# Tuning a Minibinder Against a DUF596 Protein, One Swap at a Time

Target sequence: MIKSISENEYKELADAAEGQTLDAVLCYSIPEKVPADFSFEDRKEIFLWVLTRLLNDGRIKLAKHSKFLEGSVEEQVERFRKALPKTEVEMDDGLWFFDDRCPGGAVWILPNGSLNWT

Starting binder sequence: QPESLEELKAAHKELVDEFYEFLAEYKELKESGELTEEDQKEHREEKKEFKELFKEHDEEGREFLREQLARR

A model of the two together, with the target as the first chain:
């Protein structure tokens, strides 16, 4: 069974993470009831699903060095899938998102249309 | 402990801004060729302090999120 979060959990996560860096998004990408066999790979898959949703729903864009990432949502998410650390230790408690190896950071698109560059 | 989501986000932004400055200072030392062993040790120690602060923020954010979900 694929570990996932509900639509309601996603909605609350998106509102809580709005305006914050992707480490917060990863932090919140965990189901309310955590299965006993929840792994780091499960955590990464939920994060990638949430990232895809945030991009598709128009809540964020991704940028690096002040330039929006090019490519489709699927291409950008695949770059994250390939770049994400293979071990939890390498994730550095979320600080990996600030490392040069991270493909990009969040730019939040607020309800009034303004951009919040993290 | 923050009293609201907005307080939590403001604290996170301040922590992130400080962390970016921390990273930038180390990068400048490294690029200038002036990086010493003591600088590297200090960097590791300060980074550990940042990691603890980020963990504390994470725990507070998860608690806030859990409370919001309980209301629904």

The target was a DUF596 domain-containing protein from Enterobacterales, possibly a single domain of it, and the binder was a 72-residue minibinder that presented two helices. The site on the target was rich in acidic residues, including Glu9, Glu12, Asp15, Glu18, Glu32, Asp92 and Asp93. It also offered a polar loop through Gln20 and Thr21, and nonpolar surface at Leu13, Ala16, Tyr28, Leu95 and Phe98.

Each mutant carried one swap in the binder and was compared with the parent sequence, meaning the best design up to that point. All structures and binding changes were computational predictions, not laboratory observations.

## Leu65→Val

Leu65, in the binder's second helix, rested against the target's Glu12, Leu13 and Tyr28. Consider Leu65→Val, which left predicted binding about where it was. Valine kept Leu13 and Tyr28 but lost Glu12, and binder Lys51 lost its salt bridge to target Asp93. A smaller hydrophobic residue apparently sufficed, but the parent sequence stayed unchanged.

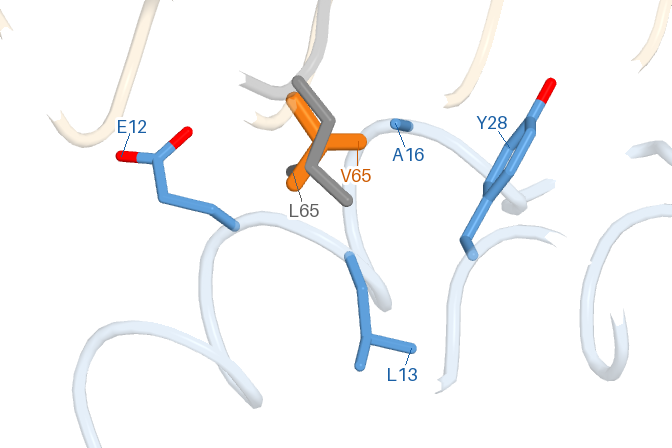
Leu65→Val, with the old side chain in gray, the new one in orange, and target Glu12, Leu13, Ala16 and Tyr28 in blue. Each close-up shows one of several predicted models, with close polar atoms joined by dashes; the text follows the consensus of the predictions, so the two can differ.

## Leu65→Lys

The next swap put a charge in place of the same leucine, beside target Glu12, Leu13 and Tyr28. Carrying Leu65→Lys, the binder formed a far weaker predicted interaction than the parent sequence did. Lysine traded the packing for hydrogen bonds to the backbone of target Tyr28 and Ile30, while binder Asp58 gained a salt bridge to target Arg43. These polar contacts probably could not repay the loss of hydrophobic burial.

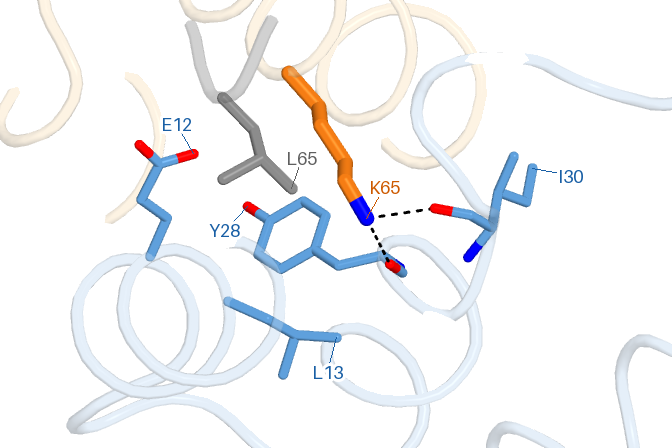
Leu65→Lys beside target Glu12, Leu13, Tyr28 and Ile30.

## Phe54→Val

Phe54, in the binder's second helix, lay against target Leu95 and Phe98. For Phe54→Val, the model expected binding to hold, and the swap was not adopted. Valine reached only Leu95. Binder Tyr20 also lost its hydrogen bond to the backbone of target Thr118, and binder Lys51 its salt bridge to target Asp93. The ring may have been dispensable because other binder residues still covered Phe98.

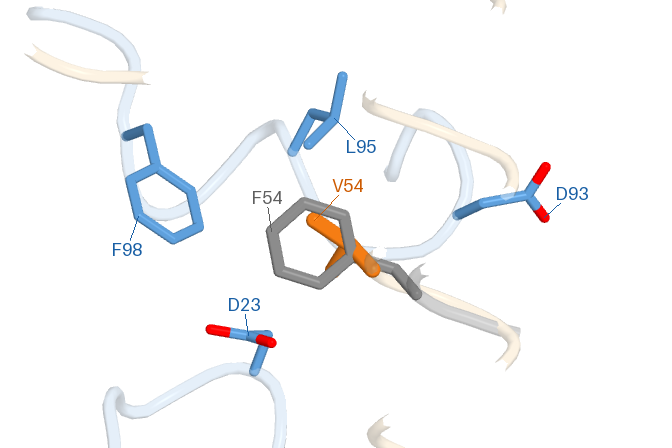
Phe54→Val with target Asp23, Asp93, Leu95 and Phe98.

## Lys47→Ala

Earlier in that helix, binder Lys47 formed a salt bridge with target Asp92 and leaned on target Leu95. Lys47→Ala worsened predicted binding. Alanine made no lasting contact with the target, which suggested that lysine's long, positively charged side chain had been useful here.

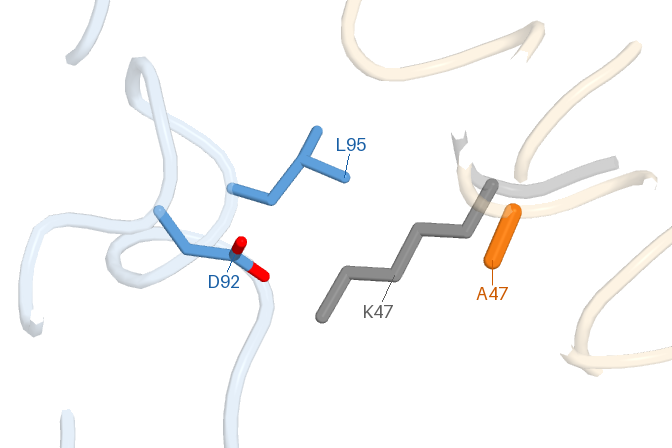
Lys47→Ala near target Asp92 and Leu95.

## Arg72→Glu

The binder's last residue, Arg72, sat in a loop, where it touched target Glu12 and formed a salt bridge with it. With Arg72→Glu, the modelled interaction roughly matched that of the parent sequence, which was retained. Glutamate found no steady partner, while binder Lys9 gained a hydrogen bond to the backbone of target Ala16. The terminal salt bridge seemed to be worth little, as is common for ion pairs exposed to water.

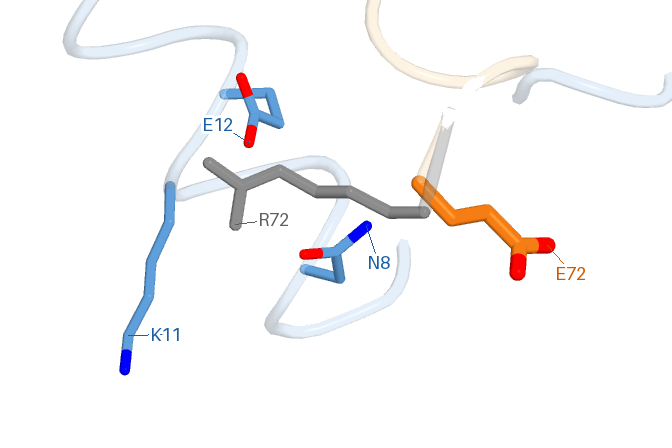
Arg72→Glu alongside target Asn8, Lys11 and Glu12.

## Arg72→Ile

Binder Arg72, still paired with target Glu12, was next exchanged for a branched hydrophobic residue. For Arg72→Ile, the model expected binding to rise, and this mutant became the parent sequence. Isoleucine lay against Glu12 without a salt bridge, and the bridge from binder Lys51 to target Asp93 also disappeared. These contact changes did not explain the gain.

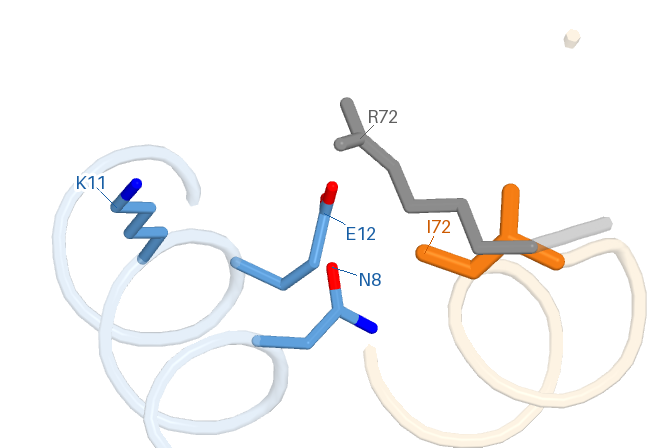
Arg72→Ile alongside target Asn8, Lys11 and Glu12.

## Leu5→Val

Leu5, near the start of the binder's first helix, covered target Ala16. Consider Leu5→Val, which sharply worsened predicted binding. Valine only grazed target Asp15 and Ala16. Among other shifts, binder His12 gave up its hydrogen bond to target Thr21 in favor of Gln20 and Asp23. Valine is shorter than leucine and less suited to helices, so it may have unsettled the seating of this helix.

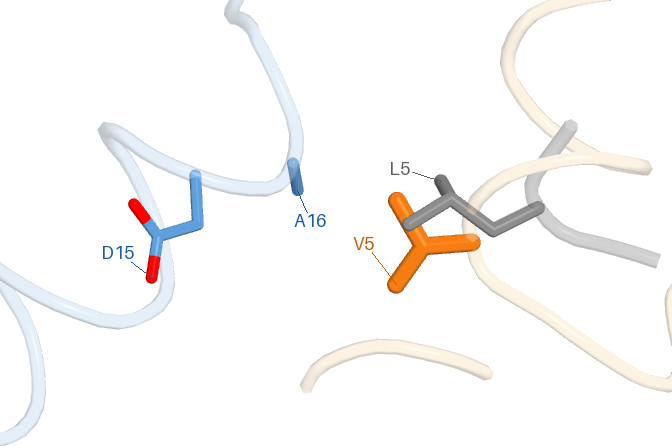
Leu5→Val next to target Asp15 and Ala16.

## Lys9→Glu

One turn along, binder Lys9 donated hydrogen bonds to the backbone of target Asp15 and Glu18 and lay against Gln20. Carrying Lys9→Glu, the binder was predicted to interact far more weakly than the parent sequence. The model could not place this mutant reliably, so its contacts were unknown. Glutamate cannot donate hydrogen bonds to backbone carbonyls, and the acidic surroundings probably repelled it.

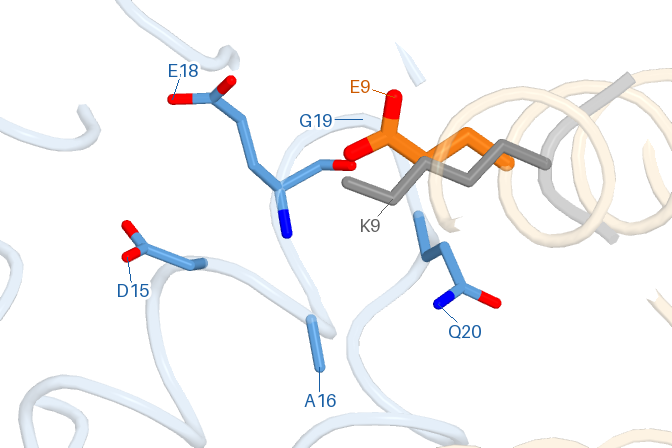
Lys9→Glu overlaid on the pose of the parent sequence, with target Asp15, Ala16, Glu18, Gly19 and Gln20.

## Leu65→Pro

In the second helix, binder Leu65 still spanned target Glu12, Leu13 and Tyr28. For Leu65→Pro, the model expected binding to fall. Proline kept only Tyr28, and binder His12 again shifted its hydrogen bonding away from target Thr21. Reduced packing and proline's tendency to distort helices were both plausible causes.

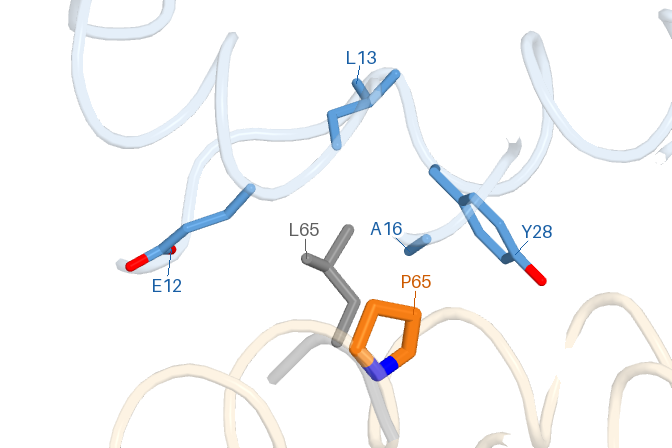
Leu65→Pro among target Glu12, Leu13, Ala16 and Tyr28.

## Phe19→Trp

Phe19, in the binder's first helix, met the hydrophobic patch of target Leu95 and Phe98. Enlarging the ring with Phe19→Trp made predicted binding much worse. Tryptophan touched the same residues, but binder Tyr20 lost its hydrogen bond to the backbone of target Thr118. That bond had also vanished with Phe54→Val at no clear cost, so crowding by the larger ring seemed a likelier explanation.

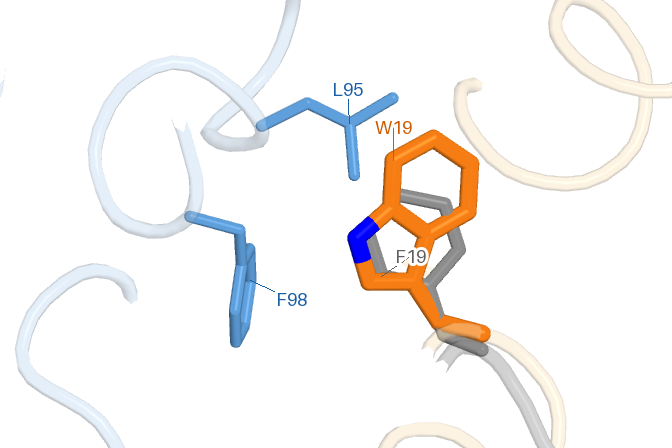
Phe19→Trp against target Leu95 and Phe98.

## His12→Asn

His12, in the binder's first helix, touched target Gln20 and Thr21 and hydrogen-bonded to the latter. Carrying His12→Asn, the binder formed a computed interaction about equal to that of the parent sequence. Asparagine retained only the Gln20 contact, so the link to Thr21 appeared dispensable in this background. Histidine stayed in place.

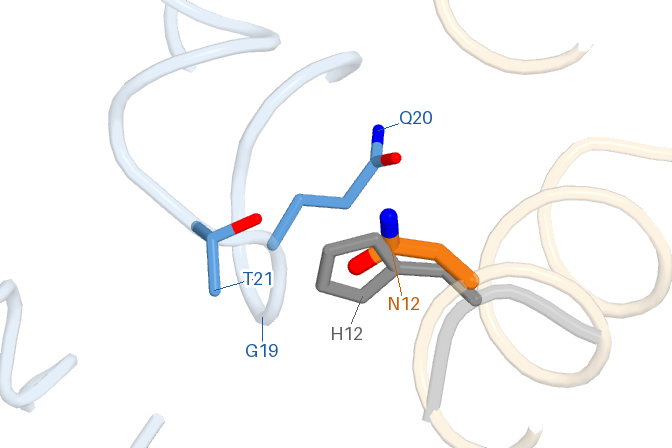
His12→Asn by target Gly19, Gln20 and Thr21.

## Leu69→Val

Near the end of the second helix, binder Leu69 nestled among target Glu9, Glu12 and Glu32. For Leu69→Val, the model expected binding to drop. Valine touched the same glutamates, so the contacts gave no clear reason. Leucine's extra reach may have covered their nonpolar stems more fully.

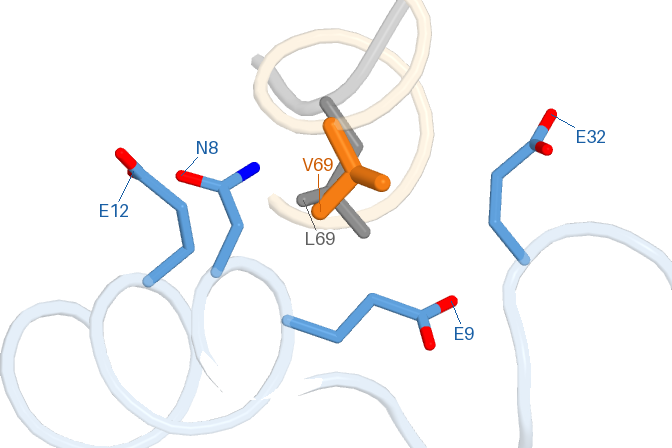
Leu69→Val among target Asn8, Glu9, Glu12 and Glu32.

## Arg62→Tyr

Arg62, in the binder's second helix, stretched across target Cys27, Tyr28 and Ile30. Consider Arg62→Tyr, which improved predicted binding. Tyrosine settled against Tyr28 and Ile30, and binder Gln68 gained contact with target Glu12. An aromatic ring plausibly suited this largely nonpolar surface better than a flexible, charged side chain. Tyr62 joined Ile72 in the new parent sequence.

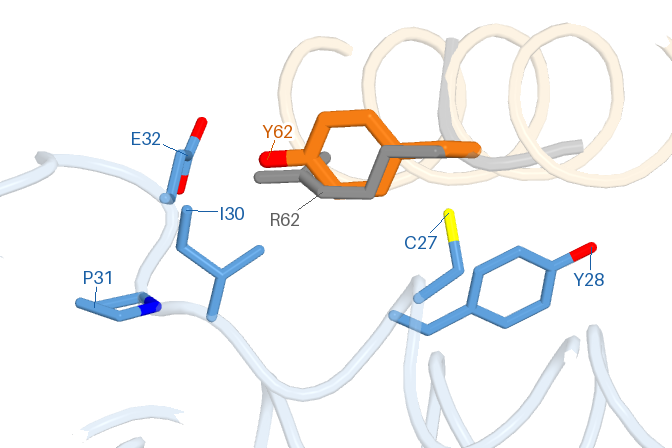
Arg62→Tyr with target Cys27, Tyr28, Ile30, Pro31 and Glu32.

## Lys9→Ala

Binder Lys9 now hydrogen-bonded to the backbone of target Asp15, Ala16 and Glu18 while touching Gln20. With Lys9→Ala, the predicted interaction was far weaker than that of the parent sequence. Alanine scarcely reached Glu18 and Gln20, and binder Asp58 and Gln68 lost contacts too. Because alanine added no negative charge, the result suggested that lysine's own interactions mattered, beyond any repulsion that glutamate had introduced.

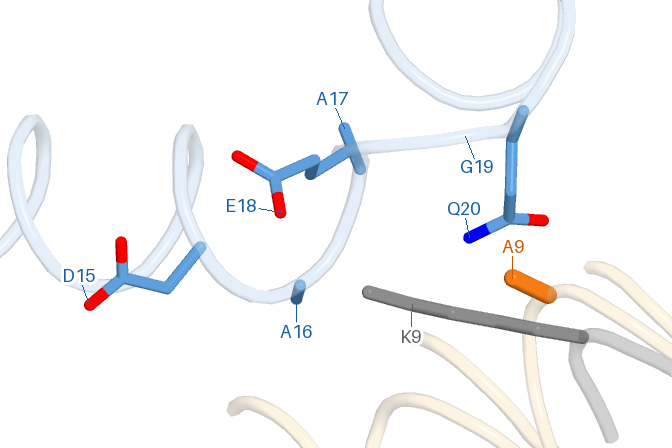
Lys9→Ala beside the target stretch from Asp15 to Gln20.

## Leu69→Glu

Binder Leu69 remained surrounded by target Glu9, Glu12 and Glu32. For Leu69→Glu, the model expected binding to decline. The new glutamate still touched Glu12 but brought its negative charge close to each of those acids, and binder Leu65 lost contact with target Leu13. Electrostatic repulsion was the likely cause.

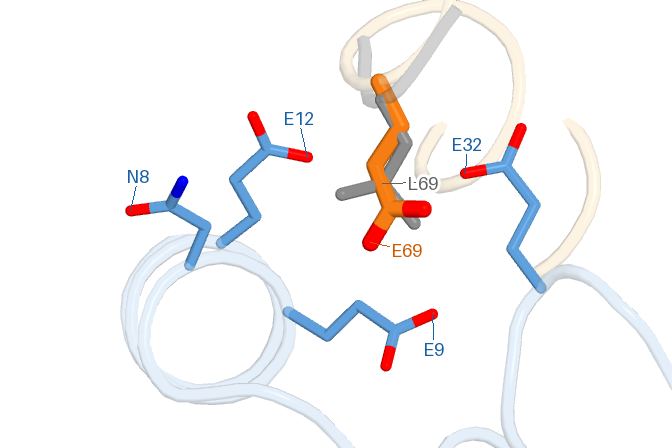
Leu69→Glu among target Asn8, Glu9, Glu12 and Glu32.

## Leu5→Phe

Back in the first helix, binder Leu5 sat on target Ala16. The bulkier Leu5→Phe worsened predicted binding. Phenylalanine kept the Ala16 contact, while binder Asp58 parted from target Ala24. Together with the valine mutant, this hinted that the position was sensitive to shape, and that hydrophobicity alone was not enough.

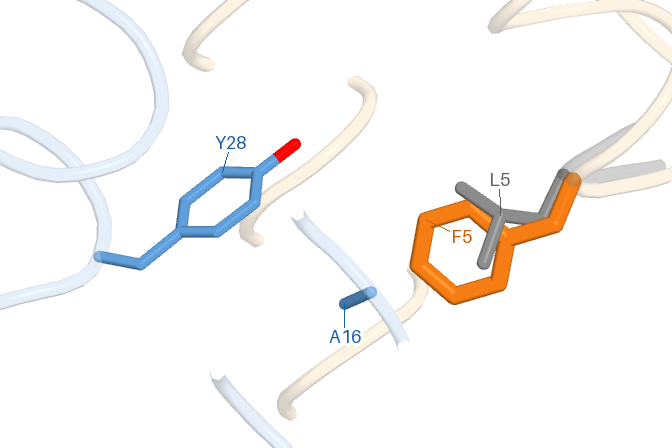
Leu5→Phe near target Ala16 and Tyr28.

## Lys47→Gly

Binder Lys47 still paired with target Asp92 and lay along Leu95. Carrying Lys47→Gly, the binder formed a weaker modelled interaction than the parent sequence did. Glycine merely brushed Leu95, and the salt bridge was gone. Glycine can loosen a helix, but helix-friendly alanine had also fared worse, which pointed to the missing lysine side chain as the shared cause.

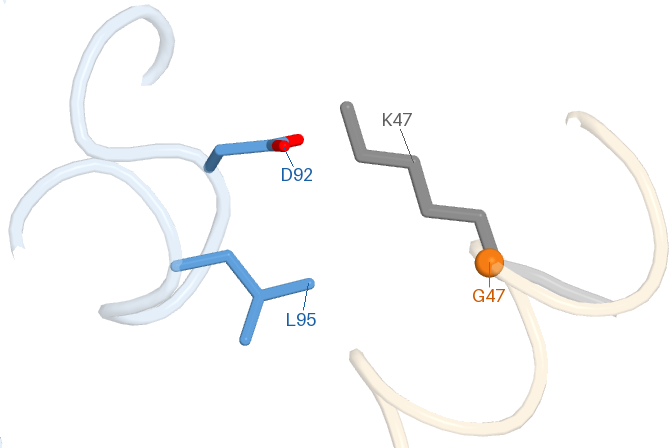
Lys47→Gly near target Asp92 and Leu95.

## Ile72→His

At the binder's tail, Ile72 rested on target Glu12. For Ile72→His, the model expected binding to stay about level, and isoleucine was kept. Histidine left Glu12 and made only glancing contact with target Asn8. Packing against Glu12 was therefore unlikely to be the whole reason for isoleucine's earlier advantage.

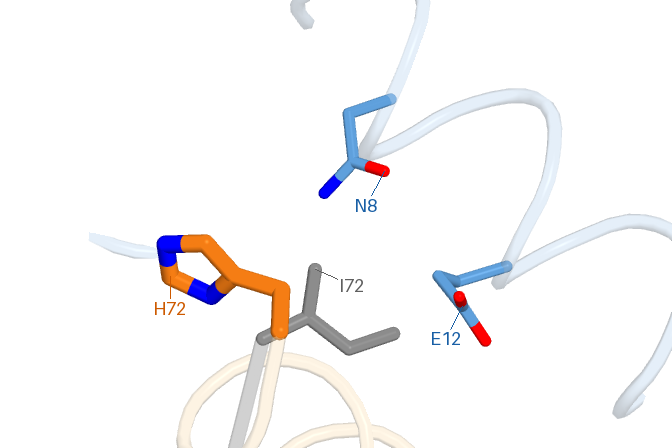
Ile72→His alongside target Asn8 and Glu12.

## His12→Asn in the Tyr62 background

In the parent sequence containing Tyr62, binder His12 touched target Gln20 and Thr21 and hydrogen-bonded to both the side chain and backbone of Thr21. Consider His12→Asn again, which this time greatly worsened predicted binding. Asparagine kept only Gln20, as before, but now binder Lys9 also lost its hydrogen bonds to the backbone of target Ala16 and Glu18, along with its Gln20 contact. Histidine may have helped to hold Lys9 in position here. A swap tolerated in one background had become costly in another.

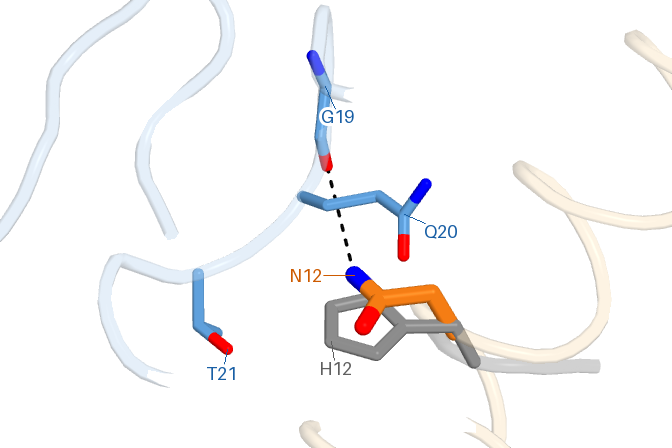
His12→Asn by target Gly19, Gln20 and Thr21.

## The design with Arg62→Tyr + Arg72→Ile

The best design overall carried Arg62→Tyr + Arg72→Ile. It was predicted to bind better than the starting binder, and its interface was modelled with confidence.

Final binder sequence: QPESLEELKAAHKELVDEFYEFLAEYKELKESGELTEEDQKEHREEKKEFKELFKEHDEEGYEFLREQLARI

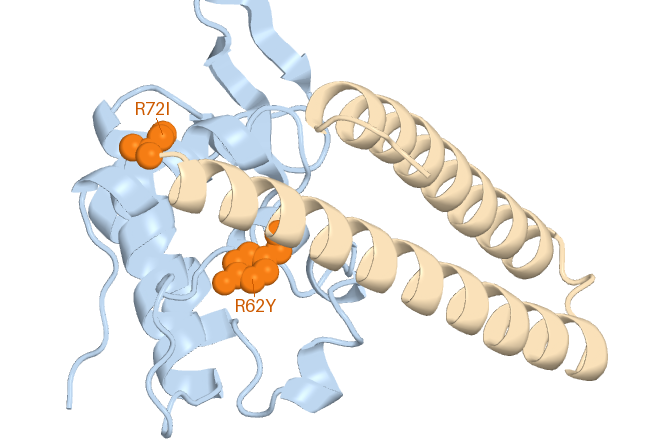
The whole final complex, with the target in pale blue, the binder in pale orange, and binder Tyr62 and Ile72 as orange spheres.

## What this target wanted from a binder

On the binder's first helix, the predictions favored a close fit: leucine at position 5 over target Ala16, lysine at 9 bonding to the target backbone from Asp15 to Glu18, histidine at 12 against target Thr21, and phenylalanine at 19 on target Leu95 and Phe98. They argued against a shorter or bulkier residue at 5, alanine or an acid at 9, and a larger ring at 19. Asparagine at 12 was tolerated only before Tyr62 arrived.

On the second helix, they favored lysine at 47 for target Asp92, tyrosine at 62 for target Tyr28 and Ile30, leucine or valine at 65 for target Leu13 and Tyr28, and leucine at 69 among the target's glutamates. The swaps to avoid were truncation at 47, lysine or proline at 65, and a shorter or acidic residue at 69. Position 54 accepted valine, and at the tail, isoleucine at 72 outdid arginine, with histidine about as good as isoleucine.

Although the site was acidic, the predictions did not reward positive charge everywhere. They favored it at binder positions 9 and 47, and preferred uncharged side chains at 62, 65 and 72.